# Editing a minibinder against a bacterial mannose-6-phosphate isomerase domain protein

The target is a bacterial mannose-6-phosphate isomerase type II C-terminal domain-containing protein.

Target sequence: MVPRGPAEDVRLATARLASENRDEHIFHRKVHRSWGSYQEVDAGDRFKVKRFVVRLAGRLSPQAHEHRAEHRIVVRGTARVTRGYETFLLGENQSTYIPPRVPHRLENSGVGSLHLVEVQSGDYLGKDDIVRYDDLYGRA

Starting binder: MSEQEFLDLAAQAKTPAALLRALKAAGAVFAMSEPDRRDPRREKGPAIIERDGRTSVYIVSLRNGEVRLRRIA

This is the structural model for those sequences.
Amino acid sequence: MVPRGPAEDVRLATARLASENRDEHIFHRKVHRSWGSYQEVDAGDRFKVKRFVVRLAGRLSPQAHEHRAEHRIVVRGTARVTRGYETFLLGENQSTYIPPRVPHRLENSGVGSLHLVEVQSGDYLGKDDIVRYDDLYGRA
Amino acid sequence: MSEQEFLDLAAQAKTPAALLRALKAAGAVFAMSEPDRRDPRREKGPAIIERDGRTSVYIVSLRNGEVRLRRIA
Repeated sequence: MVPRGPAEDVRLATARLASENRDEHIFHRKVHRSWGSYQEVDAGDRFKVKRFVVRLAGRLSPQAHEHRAEHRIVVRGTARVTRGYETFLLGENQSTYIPPRVPHRLENSGVGSLHLVEVQSGDYLGKDDIVRYDDLYGRA
Repeated sequence: MSEQEFLDLAAQAKTPAALLRALKAAGAVFAMSEPDRRDPRREKGPAIIERDGRTSVYIVSLRNGEVRLRRIA
């Protein structure tokens, strides 16, 4: 029926009279990377929602996207985010917005796995919309 | 507004406009929806709600006056 707050052992439910139930859930294959994994939760023409798990000391390479914006929400752990010229930490329940064409990097700066949700939006969400940078934010 | 109050208010929405008003009242900083390709009678999309320094993420949908919310974060 309804989601519950973080203080309870909650599982997904519907929040209305006659709602979409769990029998319609979409299983998307987990995609594995050197830094961890991600899984698409839902998608449409102009949005995608993904869950990421970033291993201890994991780091996504610096990247930018021409056509999409990203909202990133930390679910568990601590992220170090570099966005353009700024570097800052995000803790649980905090979020950041990354505009199109802005270089950014995500690092797990915590003591366990980093879990986050990314909401992508834009006119084109193809996987080829990515420019990666090897050394943008340091010689390493 | 508590999460339960938001869920109750959103469940009363019968139109996309009413749902948008409920999301804004709950603190939505981003929300969108589009027709679902699998079921064109359904509108669905993400909603990102910031309140009291906390961020929540839902997939919201509306079909035939019935709202469904799935909390992602």

Every structure and outcome here comes from computational prediction, and none has been measured.

## Step 1: F30L and I48V

With F30L and I48V, the modelled interface improves. Both edits shrink hydrophobic side chains on neighbouring binder strands. L30 keeps the target's H71 but lets go of its S121, while V48 still meets the target's H71 and V119. The binder shifts, and its T55 loses a hydrogen bond to the backbone of target N93. Less bulk may seat the sheet more comfortably, though neither edit is tested alone. Both carry forward.

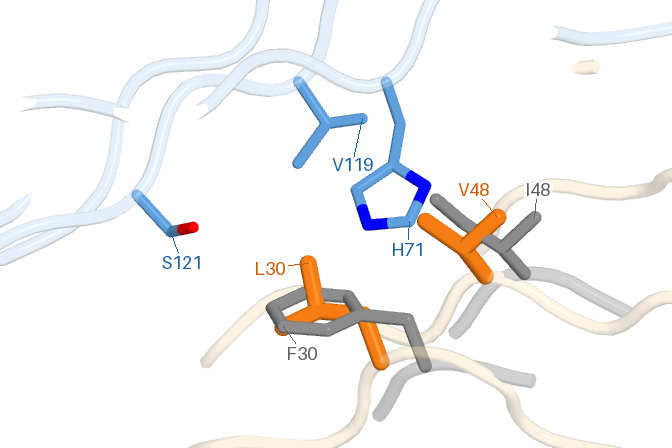
F30L and I48V beside target H71, V119 and S121, with old side chains gray, new ones orange and target residues blue. Here and below, any dashes link polar atoms that lie close in one sampled model; some don't hold up in repeat predictions, and the text doesn't count them.

## Step 2: P46G and I72Q

The modelled interface deteriorates sharply after P46G and I72Q, and the binder can no longer be placed reliably. Its P46 lay against target F47 and V119, and its I72 against target V41 and V117. Glycine has no side chain and glutamine is polar, so lost hydrophobic contact is a plausible cause. Neither edit stays.

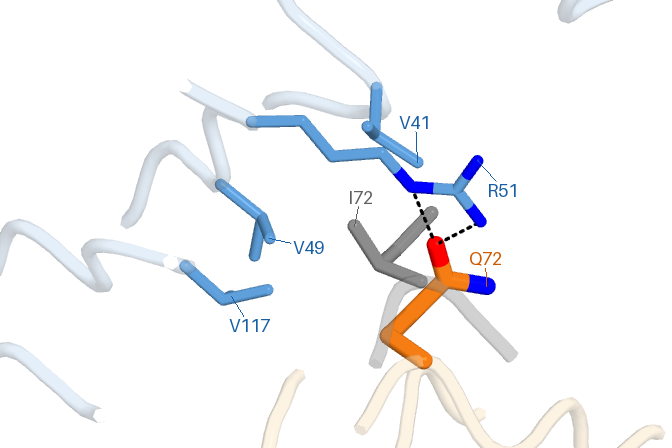
I72Q with target V41, V49, R51 and V117.

## Step 3: L7F, K44S and I59N

L7F, K44S and I59N make the modelled interface deteriorate badly. Binder K44 formed a salt bridge with target D42 and leaned on target F47; serine gives up both and touches target N21. The binder's new N59 hydrogen-bonds to D42, probably a poor substitute for a charge pair and a hydrophobic side chain. Binder position 7 has no stable contact either way. All are dropped.

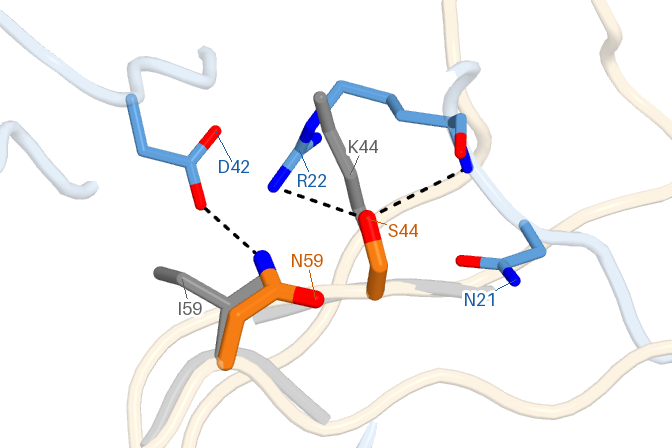
K44S and I59N near target N21, R22 and D42, with the old binder overlaid on the new pose.

## Step 4: V29T and R37T

A large deterioration of the modelled interface follows V29T and R37T. Binder position 29 only grazes target H71, before and after. The bigger contact change is in the binder's loop, where short, neutral threonine cannot replace R37's salt bridge to target D45. The binder moves, and its L30 and M32 lose their hold on target H71, R46 and F47. The pair is discarded.

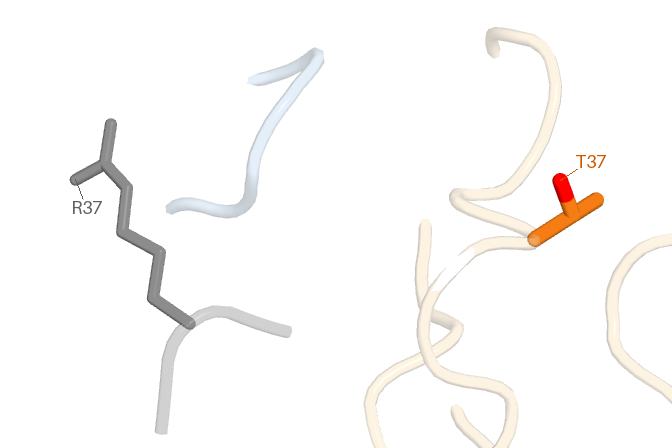
R37T, with the old binder overlaid on the new pose and no target residue close enough to draw.

## Step 5: E34R and T55K

Under E34R and T55K, the modelled interface deteriorates steeply, leaving no trustworthy placement. Binder E34 sat near the like-charged target D45, so arginine might seem attractive. But the glutamate also hydrogen-bonded to the backbone of target D45 and R46, an acceptor role arginine is unlikely to fill. Lysine, meanwhile, replaces a compact threonine bonded to target S95. Either could be responsible, and both are dropped.

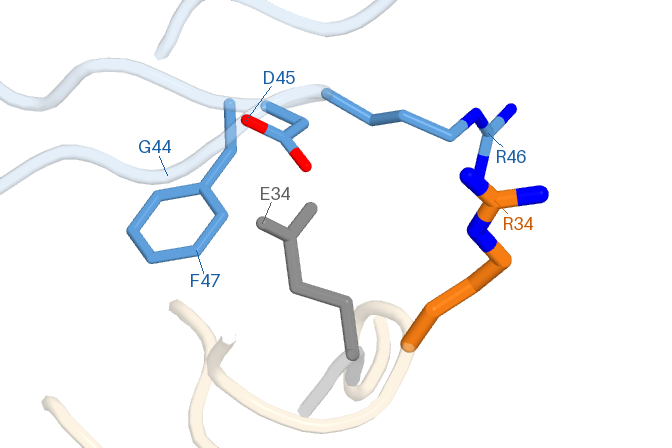
E34R overlaid on the earlier pose, beside target G44, D45, R46 and F47.

## Step 6: M32I, E66R and I72L

M32I, E66R and I72L send the modelled interface into a marked deterioration. Binder residue 32 moves from target R46 and F47 to H71, V119 and S121. Binder residue 72 leaves target V41 and V117 for V49 and a backbone hydrogen bond with R22. The binder's E34 loses its bond to target D45, while its position 66 stays out of contact. Even hydrophobic swaps may unseat a sheet when branching changes. None is kept.

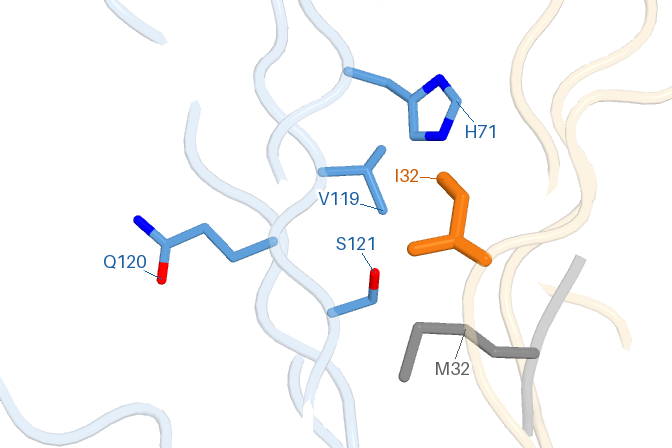
M32I near target H71, V119 and S121, with the old binder overlaid on the new pose.

## Step 7: D8P, Q12D and M32L

With D8P, Q12D and M32L, the modelled interface holds about level. The first two lie in a binder helix and make no lasting target contact. Binder L32 only brushes target R46, F47 and S121, while its neighbour L30 picks up S121. Leucine seems tolerable here, but the best design so far stays unchanged.

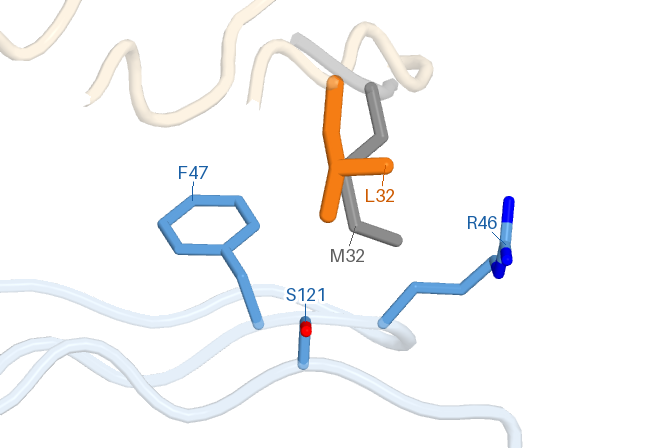
M32L beside target R46, F47 and S121.

## Step 8: A10S and A11Q

A10S and A11Q leave the modelled interface essentially unchanged. The binder's position shifts, but neither helix residue engages the target steadily, which may explain why added polarity matters little. The alanines stay.

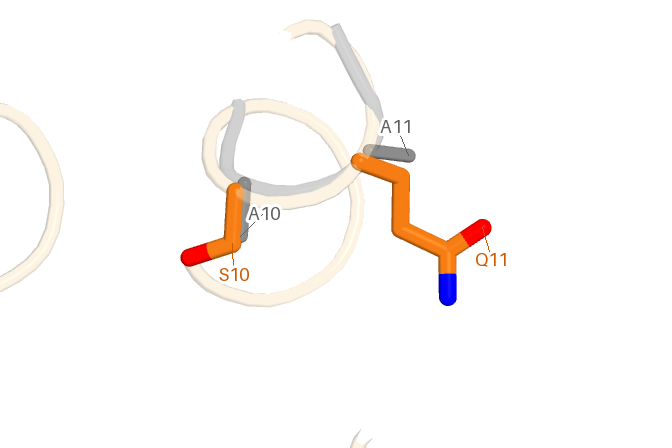
A10S and A11Q, with the old binder overlaid on the new pose and no target residue near enough to show.

## Step 9: K44E, L69R and R70Y

The modelled interface deteriorates severely with K44E, L69R and R70Y, and no dependable binding arrangement emerges. Binder K44 and R70 both formed salt bridges with target D42. These edits remove both positive charges and add a negative one, likely turning attraction into repulsion. Binder L69 had no stable contact to lose. The set is rejected.

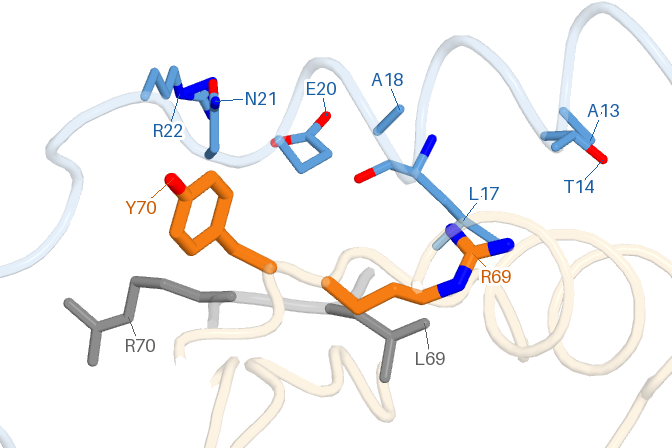
L69R and R70Y overlaid on the earlier pose, near target T14, L17, E20 and R22.

## Step 10: A10L, R37W and E66Q

After A10L, R37W and E66Q, the modelled interface deteriorates heavily. None of the new side chains holds a target contact, and binder R37's salt bridge to target D45 is gone. As in step 4, binder L30 and M32 slip from their partners, and now binder R42 approaches the like-charged target R46. Small and large neutral replacements have both accompanied this slip, suggesting that R37's charge helps position the binder. Nothing carries forward.

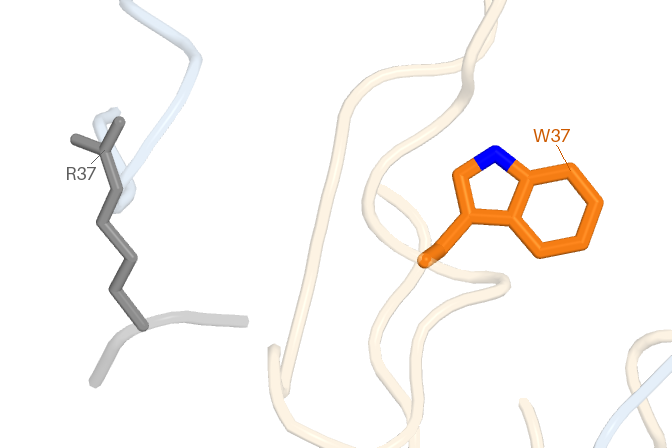
R37W, with the old binder overlaid on the new pose and no target residue within drawing range.

## Step 11: A10G and G45M

A10G and G45M bring a steep deterioration in the modelled interface. Binder G45 lightly touched target F47, and neither new residue makes steady contact. The binder shifts, losing its R37 bridge to target D45 and its contacts from P46 and V57 to target V119 and V117. Methionine may distort the strand, or glycine may loosen the helix; the contacts cannot say. Both are dropped.

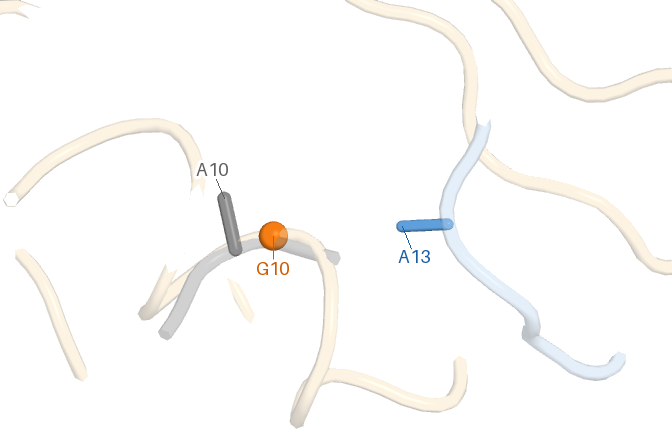
A10G near target A13, with the old binder overlaid on the new pose.

## Step 12: G53K and R70Q

With G53K and R70Q, the modelled interface deteriorates so far that the binder's placement is uncertain. Neutral glutamine cannot keep binder R70's salt bridge to target D42. Binder G53 skimmed target N93 and Q94 from a loop that may need glycine's flexibility. Neither edit is retained.

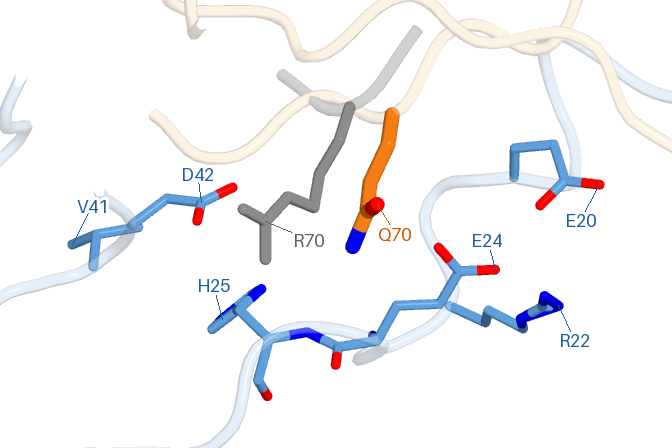
R70Q overlaid on the earlier pose, with target E20, R22, V41 and D42.

## Step 13: A10V, K24R and I59L

The modelled interface improves with A10V, K24R and I59L. Only the last touches the target steadily: binder L59 keeps target D42 and adds hydrophobic V49. As the binder resettles, its K44 lies against D42 and hydrogen-bonds to the backbone of target A43. Binder M32 gains target S121, although binder V57 loses target V117. Leucine's shape is a plausible reason, but the helix edits may contribute. All three join the best design so far.

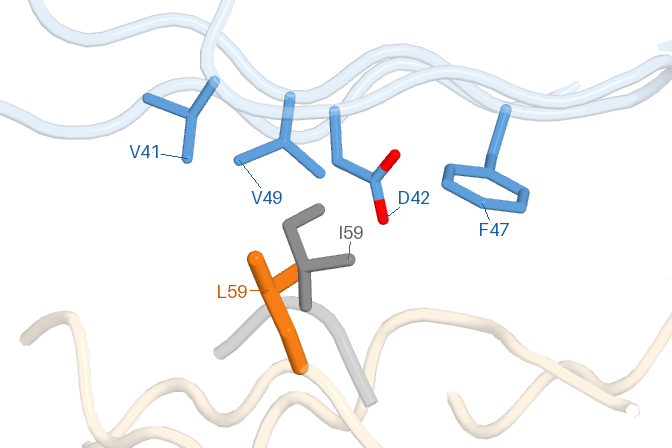
I59L among target V41, D42, F47 and V49.

## Step 14: R68L and A73F

R68L and A73F cause the modelled interface to deteriorate. Binder position 68 escapes the like charge of target R16 but loses contact with target L17. At the binder's end, F73 keeps target I73 and trades V117 for V75 and N93. Binder T55 and V57 regain earlier contacts, while binder K44 sits less closely against target D42. The contacts give no clear explanation, and the pair is dropped.

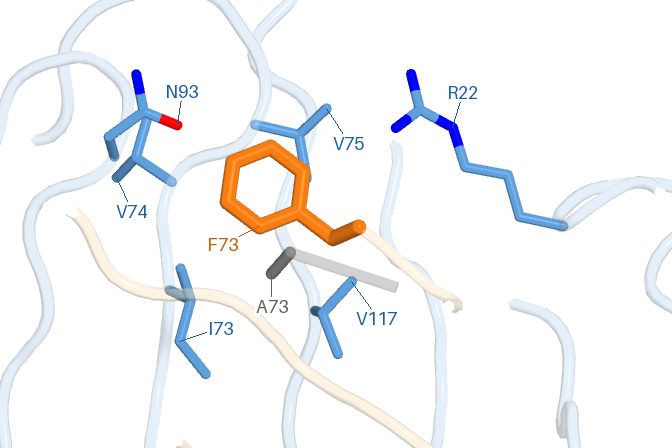
A73F near target I73, V75, N93 and V117.

## Step 15: L30Y, E34A and E50Q

The modelled interface deteriorates drastically under L30Y, E34A and E50Q, with no credible placement left. Alanine removes the binder carboxylate that bonded to the target's backbone at D45 and R46. Tyrosine adds bulk beside target H71, and glutamine alters the binder's hydrogen-bonding partner for target S95. The result echoes step 5, though E34 again is not changed alone. All are discarded.

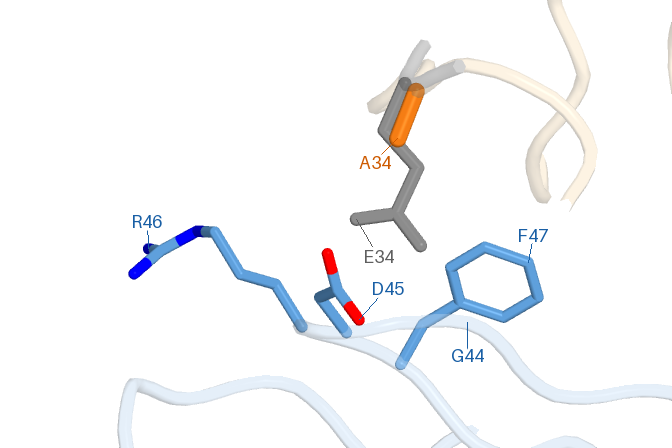
E34A overlaid on the earlier pose, with target G44, D45, R46 and F47.

## Step 16: R38G and T55L

R38G and T55L produce a large deterioration of the modelled interface. Binder position 38 has no stable contact either way. Binder L55 keeps a backbone bond to target N93 but lacks threonine's hydroxyl, and the bond to target S95 disappears. Binder V48 also slides off target H71 and V119. Together with step 5, this suggests a small polar residue suits position 55. Neither edit stays.

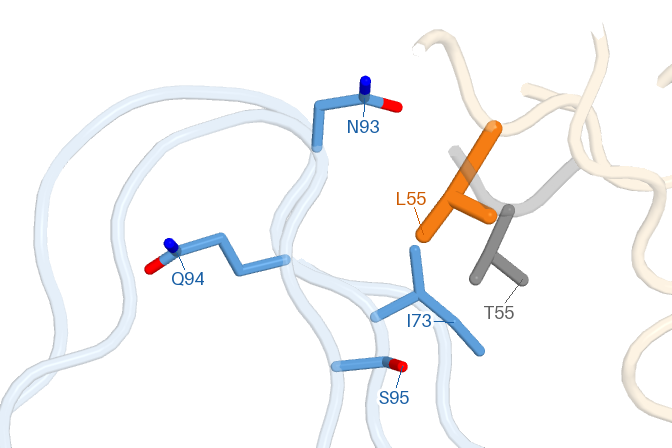
T55L beside target I73, N93, Q94 and S95.

## Step 17: L69R and A73K

With L69R and A73K, the modelled interface deteriorates strongly. Binder R69 loses leucine's faint contact with target T14 and L17. Binder K73 gains a hydrogen bond to target N93 but, like phenylalanine in step 14, leaves target V117. It also brings a charge beside the hydrophobic target I73 and V75, which may be costly. Both are rejected.

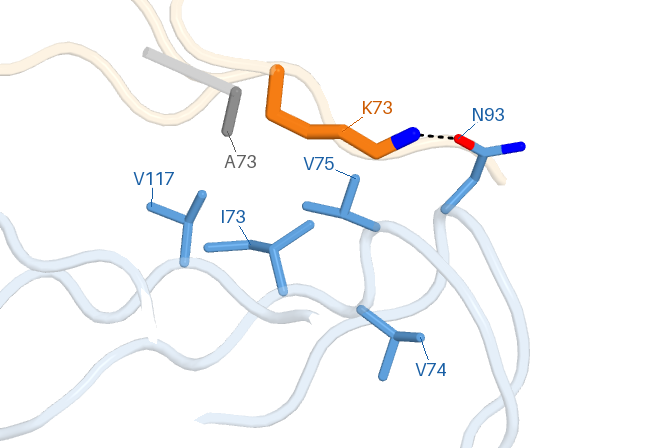
A73K near target I73, V75, N93 and V117.

## Step 18: L30R, V57I and R68G

L30R, V57I and R68G make the modelled interface deteriorate sharply. Binder R30 adds a hydrogen bond to target S121, and binder I57 extends from target I73 to V117 and V119. However, binder position 68 loses target L17, binder M32 loses S121, and binder L59 loses target V49. The larger side chains may push the sheet out of its earlier fit. None carries forward.

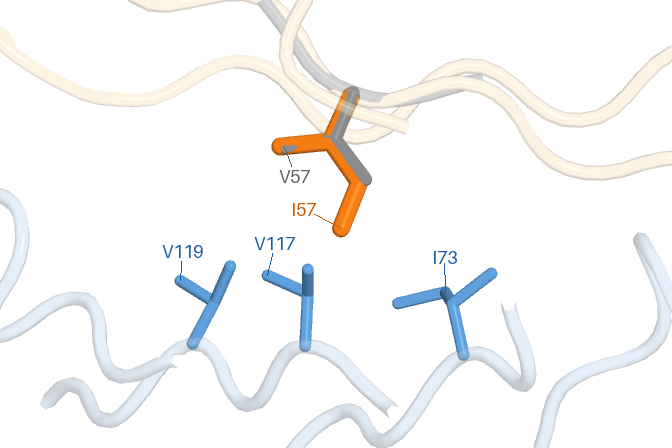
V57I with target I73, V117 and V119, the old binder overlaid on the new pose.

## Step 19: L30F and L59I

L30F and L59I restore two starting residues, and the modelled interface deteriorates. Binder F30 spreads across target H71, V119 and S121, binder I59 retains target D42 and V49, and binder R70 regains its bridge to D42. Yet binder M32 loses S121, and binder K44 loses its close fit against D42 and its bond to target A43. At least one leucine appears to matter, so both stay.

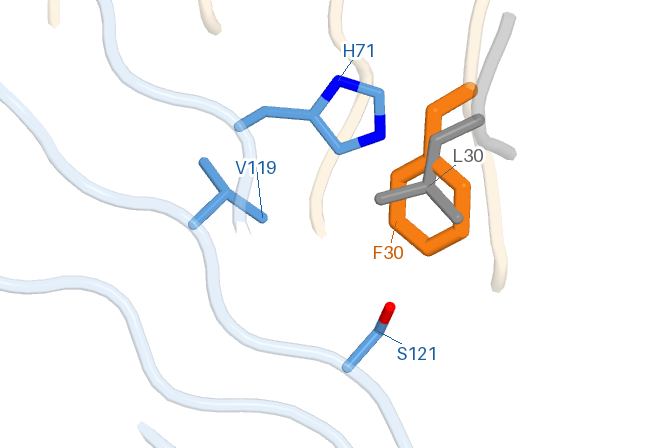
L30F beside target H71, V119 and S121.

## What this target wants from a binder

The best design overall comes from step 13 and carries A10V, K24R, F30L, I48V and I59L. Its interface is confidently predicted and improves on the starting model.

Final binder: MSEQEFLDLVAQAKTPAALLRALRAAGAVLAMSEPDRRDPRREKGPAVIERDGRTSVYLVSLRNGEVRLRRIA

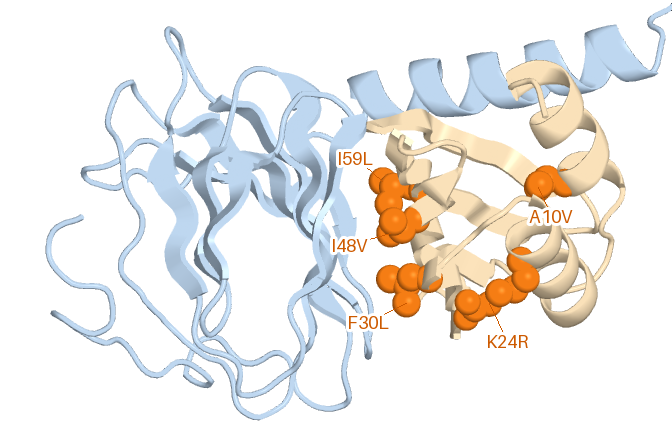
The final complex, with the target pale blue, the binder pale orange and side chains that differ from the start as orange spheres.

Most edits came in groups, so preferences at single positions are inferences. The predictions favor a binder sheet of modestly sized hydrophobic side chains. Binder L30 and V48 cover target H71, binder M32 and P46 meet target F47, and binder L59 reaches target V49. Binder V57 and A73 sit against target I73.

Around that patch, they favor positive charges at binder positions 37 and 44, facing target D45 and D42. Binder E34 accepts hydrogen bonds from the target's backbone, while binder T55 and E50 bond to target S95, with T55 also pairing backbone to backbone with target N93. Binder R70 and I72 are best left alone, although neither holds a steady contact in the final model.

The predictions disfavor variants that strip those charges or hydrogen bonds, replace binder G45 or G53, or add bulk at binder positions 30, 55 or 73. A new contact at the edited residue often comes with a poorer modelled interface, so check what its neighbours lose.